# Side-chain replacements in a minibinder for an integron gene cassette protein

The binder covers a mixed surface on a bacterial integron gene cassette protein. A helical stretch offers acidic side chains and a tyrosine, while neighbouring strands and loops add aromatic rings and charges of both signs.

Target sequence: MALRKRGQWWYGDSQADIRAEVARYSQLAGYLAEHFADAACPCGGRVFALLLDDEVGVASRVCAACDAEAHPIGDSSEYADEAEEEECACPCGEEAFEITVGVSLYPGSEDVRWLYLGCRCPKCGLTAVYGDWKNEFIGYRELLARV

Starting binder, 66 residues: RFESALEFFEEIFEGQIRSLIFLRKVFPEYERYLDNPEFQRILRQYLRNEISGREFVRRLQELAAQ

All structures and binding outcomes here are model predictions, and experiments might show otherwise. Each variant is made from the parent sequence, the best design so far, and compared with it. Replacements are always in the binder.

## S19I

Binder S19, in helix 2, only grazes target K134. Predicted binding with S19I holds, and the parent sequence stays. Isoleucine rests against K134, and binder K25 gains a salt bridge to target E78, but neither brings a clear benefit.

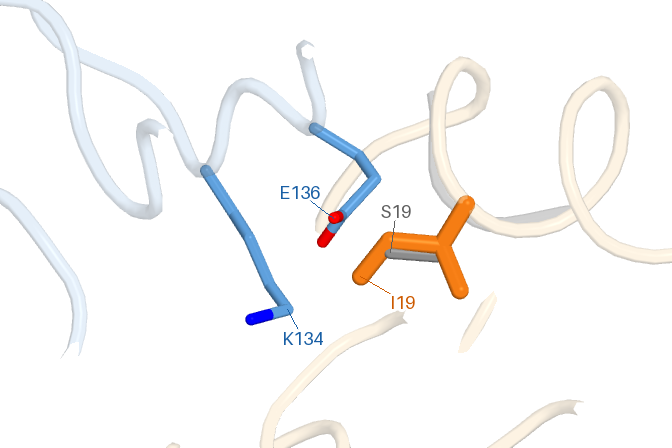
S19I beside target K134 and E136, with the old side chain gray, the new one orange and target residues blue. Each close-up shows one of several predicted models, with close polar atoms joined by dashes; the text counts only contacts that most of the models share.

## R18P + R54F

Binder R18, in helix 2, lies against target V56, Y79 and W133, hydrogen-bonds to the V56 and G57 backbone, and forms a salt bridge with D75. Binder R54, in helix 4, pairs with target D111 and touches I138.

The bottom line is much poorer predicted binding, and the pair is dropped. The model cannot place this variant reliably. Both salt-bridging groups are removed, and proline may also distort helix 2.

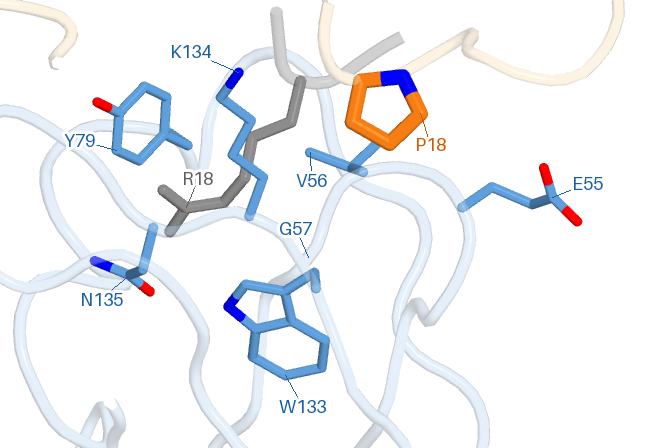
R18P with target V56, G57, Y79 and W133.

## I17E

Binder I17, in helix 2, brushes target E55 and V56. Here predicted binding improves, and I17E enters the parent sequence. Glutamate sits against V56 but also near the negative E55, which should repel it, so the contacts do not readily explain the gain.

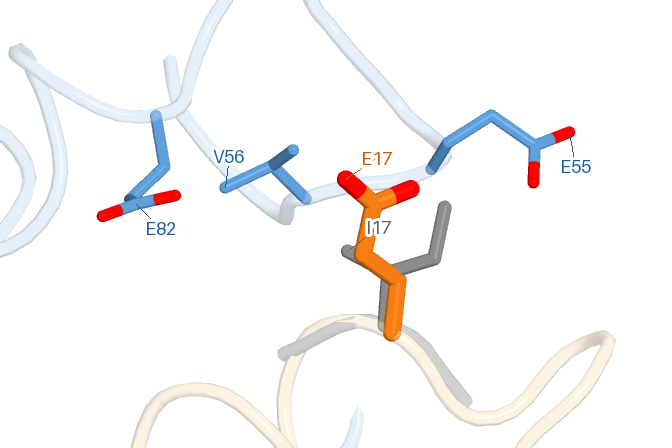
I17E with target E55, V56 and E82.

## R18L

In this parent sequence, binder R18 keeps its earlier contacts and also forms a salt bridge with target E136. The R18L variant loses heavily on predicted affinity and is set aside. No dependable complex emerges. Leucine suits a helix but offers neither charge nor side-chain hydrogen bonds, which suggests that hydrophobic bulk alone cannot satisfy this site.

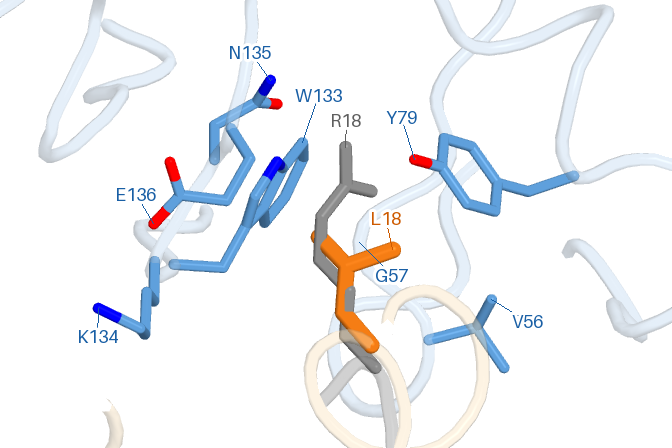
R18L with target V56, G57, Y79, W133 and E136.

## R18H + N49H + G53D

Alongside R18, this variant changes binder loop residue N49, which hydrogen-bonds to target Y31 and K134 and, through a backbone contact, to R113. Binder G53, in helix 4, lightly touches target E136.

Predicted binding worsens sharply, so none is kept. The binder's placement is uncertain. Histidine is shorter than arginine and mostly neutral, and D53 may repel target E136, but the effects cannot be separated.

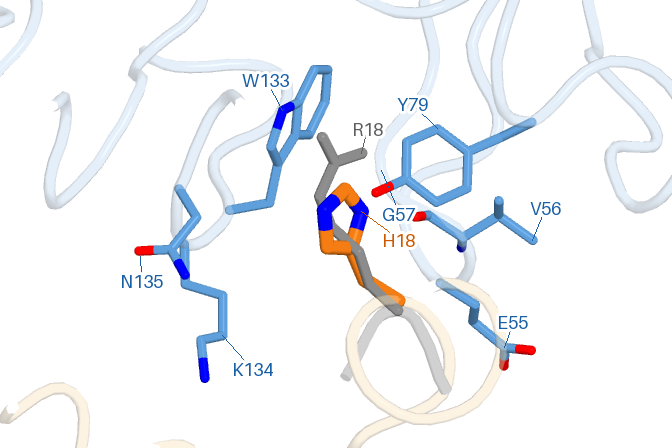
R18H with target V56, G57, Y79 and W133.

## F22R + K25N + N49F

In binder helix 2, F22 leans on target E136, while K25 touches Y79 and hydrogen-bonds to the E78 backbone. Binder N49 links target Y31, R113 and K134.

The result is far poorer predicted binding, and the parent sequence stands. The binder repositions, with R22 bonding to the target V56 and G57 backbone, N25 touching Y79, and F49 lying against R113, W114 and K134. Binder R18 loses target D75 and Y79, and binder Y46 loses its hydrogen bond to target E136. The new arginine may compete with R18 for its site.

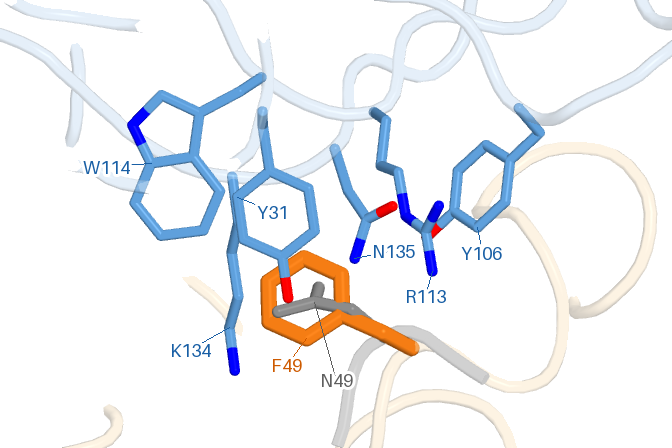
N49F with target Y31, R113, W114 and K134.

## S52D + R54N + Q61R

Binder loop residue S52 rests on target Y106, and binder R54 contacts target D111 and I138. Binder Q61, in helix 4, has no lasting partner on the target.

With this trio, predicted binding improves, and all are carried forward. D52 stays on Y106, N54 only skims D111 and I138, and R61 remains unengaged. Elsewhere, binder R24 pairs with target E82, binder R48 makes a backbone hydrogen bond with target Y31, and binder N49 reaches target Y106. The loop may seat better, though no single replacement can be credited. The R54 salt bridge appears dispensable in this setting.

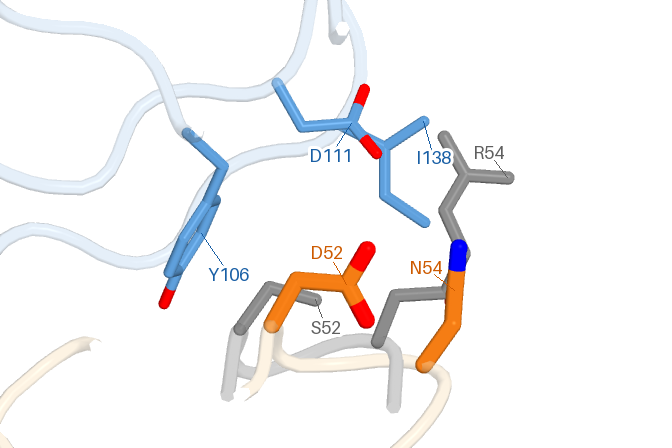
R54N and S52D with target Y106, D111 and I138.

## S19D + I21H + N49M

Binder S19 grazes target K134, and I21, also in helix 2, lies against target Y79 and E82. Binder N49 hydrogen-bonds to target Y31 and K134 and touches Y106 and R113.

Against the parent sequence, this variant falls far behind on predicted affinity and is discarded. D19 gains a salt bridge to K134 and H21 a hydrogen bond to E82. M49 touches target Y31, Y106, W114 and K134 without the asparagine's hydrogen bonds. Binder K25, Y46 and R48 also lose hydrogen bonds, and these losses plausibly outweigh the additions.

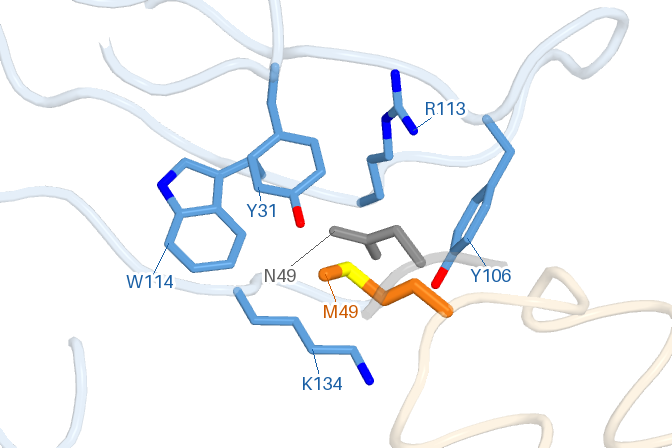
N49M with target Y31, Y106, W114 and K134.

## R24L

Binder R24, in helix 2, forms a salt bridge with target E82. Predicted binding with R24L worsens greatly, and arginine stays. The model finds no convincing arrangement for the complex. A positive side chain probably suits this acidic edge, although a single bridge may not account for so large a drop.

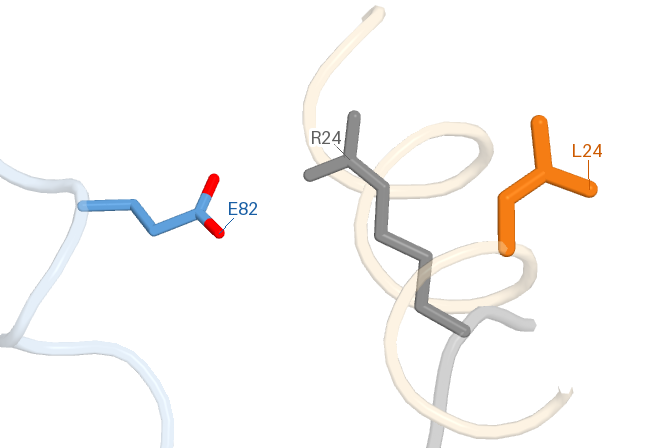
R24L in an overlay with target E82.

## F8W + E62A

Binder F8, in helix 1, and E62, in helix 4, make no consistent contact with the target. The bottom line is essentially unchanged predicted binding, and the pair is not adopted. W8 and A62 likewise stay clear of the interface.

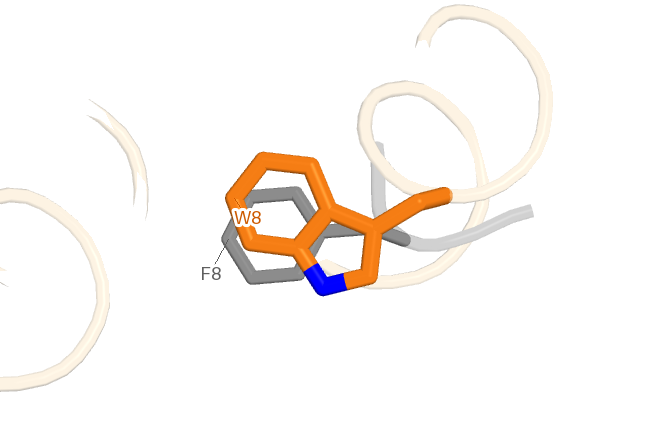
F8W, with no target residue near enough to draw.

## F8W

Binder F8, away from the interface, is now replaced alone. Predicted binding is little affected, and the parent sequence remains. Tryptophan finds no target partner. The bridge from binder R24 to target E82 disappears without a clear cost, so R24 may matter through its general charge more than that exact pairing.

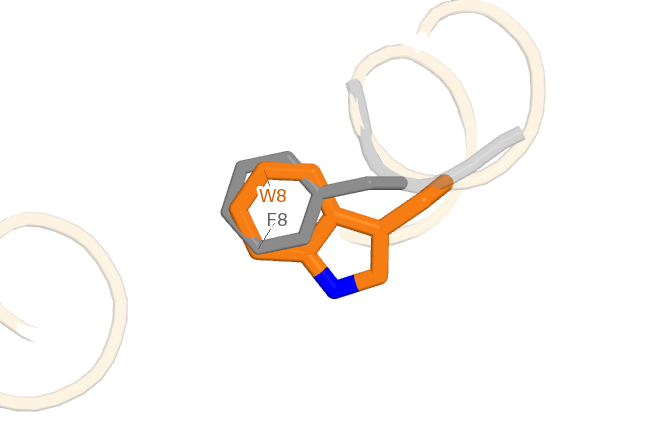
F8W, with no target residue in drawing range.

## E17M + D52S

Binder E17 sits against the similarly charged target E55, and binder D52 rests on target Y106. This variant loses by a wide margin on predicted affinity, so both acids stay.

M17 only brushes target E55 and V56, while S52 still touches Y106. Binder R24 loses its bridge to target E82, and binder R48 its bond to target Y31. Removing an apparent repulsion does not help here, and it is unclear which replacement does the damage.

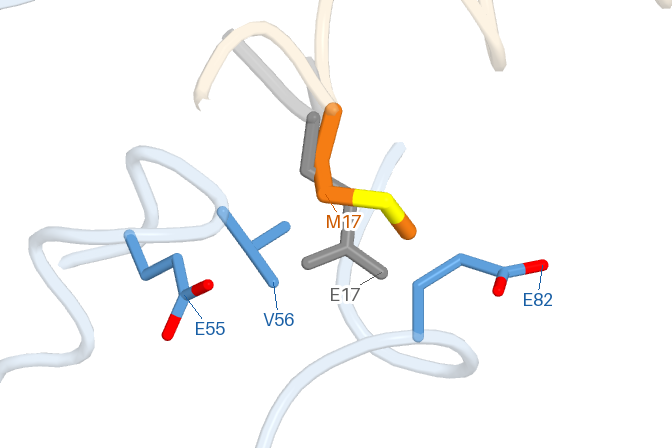
E17M with target E55, V56 and E82.

## R18E + R48Q

Binder R18 now contacts target V56, G57, Y79 and W133, with a salt bridge to D75 and hydrogen bonds to N135 and the G57 backbone. Binder R48, in helix 3, makes a backbone hydrogen bond with target Y31.

Predicted binding worsens markedly, and neither replacement is kept. No trustworthy placement results. Charge reversal beside target D75 is the likely problem, though R48Q may contribute.

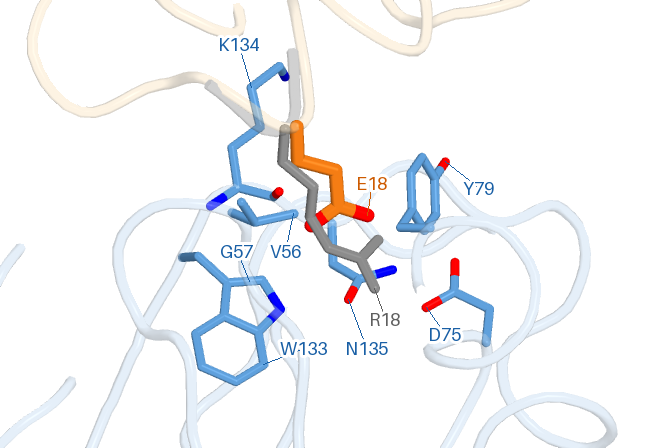
R18E with target V56, G57, D75, Y79 and W133.

## E17K + R18I + Y46K

Binder E17 touches target E55, and R18 occupies its site beside target D75. Binder Y46, in helix 3, lies along target K134 and E136, with a backbone hydrogen bond to the former and a hydrogen bond to the latter.

The outcome is much poorer predicted binding, and the set is dropped. The complex is too uncertain to read. Isoleucine lacks arginine's polar tip, while K46 removes a ring and may repel K134, so several causes are possible.

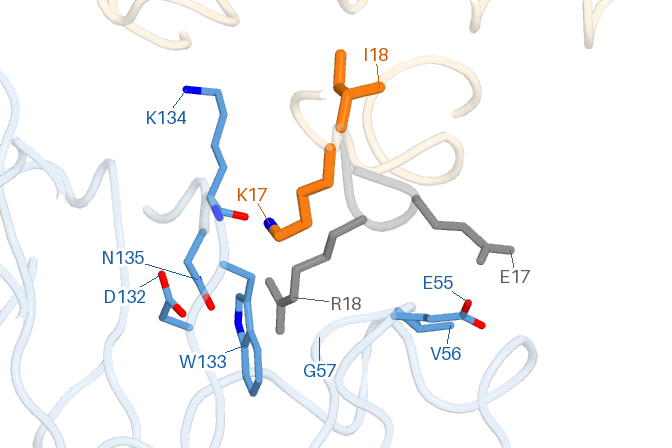
R18I and E17K in an overlay with target E55, V56, G57 and W133.

## R44I + Q45L

Binder R44 and Q45, in helix 3, have no persistent target contacts. With this pair, predicted binding improves, and both join the parent sequence. Neither new side chain engages the target, although binder E17 is no longer close to the charge of target E55. An indirect effect on the helix carrying Y46 is possible, but the contacts leave the gain unexplained.

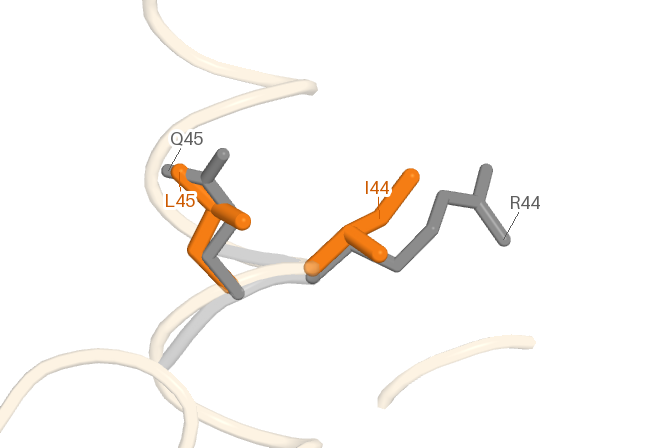
R44I and Q45L, with no target residue close enough to show.

## E17I + N49Q + N54Y

Binder E17 touches target V56 near the negative E82. Binder N49 hydrogen-bonds to target Y31 and K134, and binder N54 skims target D111 and I138.

Against the parent sequence, this variant loses badly on predicted affinity and is not kept. The binder moves, bringing I17 against target W9, P91 and L126, while Q49 and Y54 find no stable partners. Glutamine may be too long to reproduce the asparagine's bonds, but the other replacements could also drive the move.

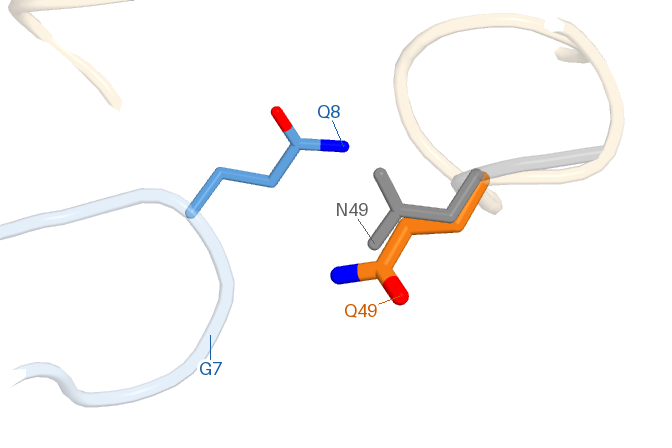
N49Q in an overlay with target G7 and Q8.

## What this target wants from a binder

The best design carries I17E + R44I + Q45L + S52D + R54N + Q61R. Its modelled interface is confident, and its predicted binding is far better than the starting binder's.

Final sequence: RFESALEFFEEIFEGQERSLIFLRKVFPEYERYLDNPEFQRILILYLRNEIDGNEFVRRLRELAAQ

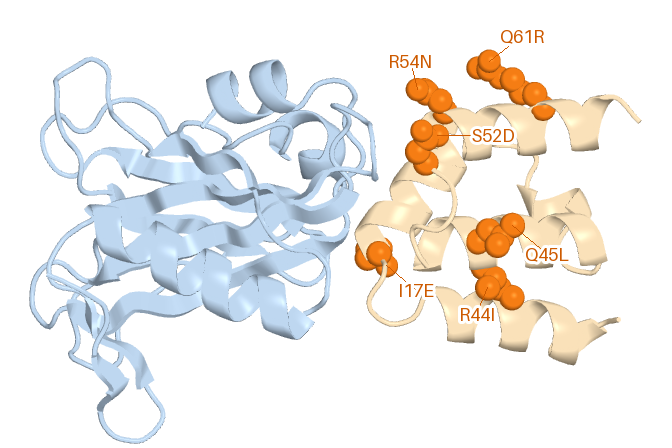
The final complex, with the target pale blue, the binder pale orange and side chains that differ from the start as orange spheres.

The predictions favor arginine at binder position 18, whose long chain lies among target V56, Y79 and W133 while its charged tip meets D75. They also favor arginine at 24, facing target E82. Leucine alone at either position is very costly.

Asparagine at binder 49 appears suited to linking target Y31 and K134, although every alternative comes with other replacements. The same caveat covers binder I21, F22, K25 and Y46, which supply nonpolar contact and hydrogen bonds around target E78, Y79, K134 and E136. Glutamate is preferred to isoleucine at binder 17 despite nearby acids. Binder D52, on target Y106, and the changes at 44, 45, 54 and 61 are supported only in combination.

The predictions argue against removing the charge at 18 or 24, trading existing hydrogen bonds for bulk, or assuming that an added salt bridge will strengthen binding.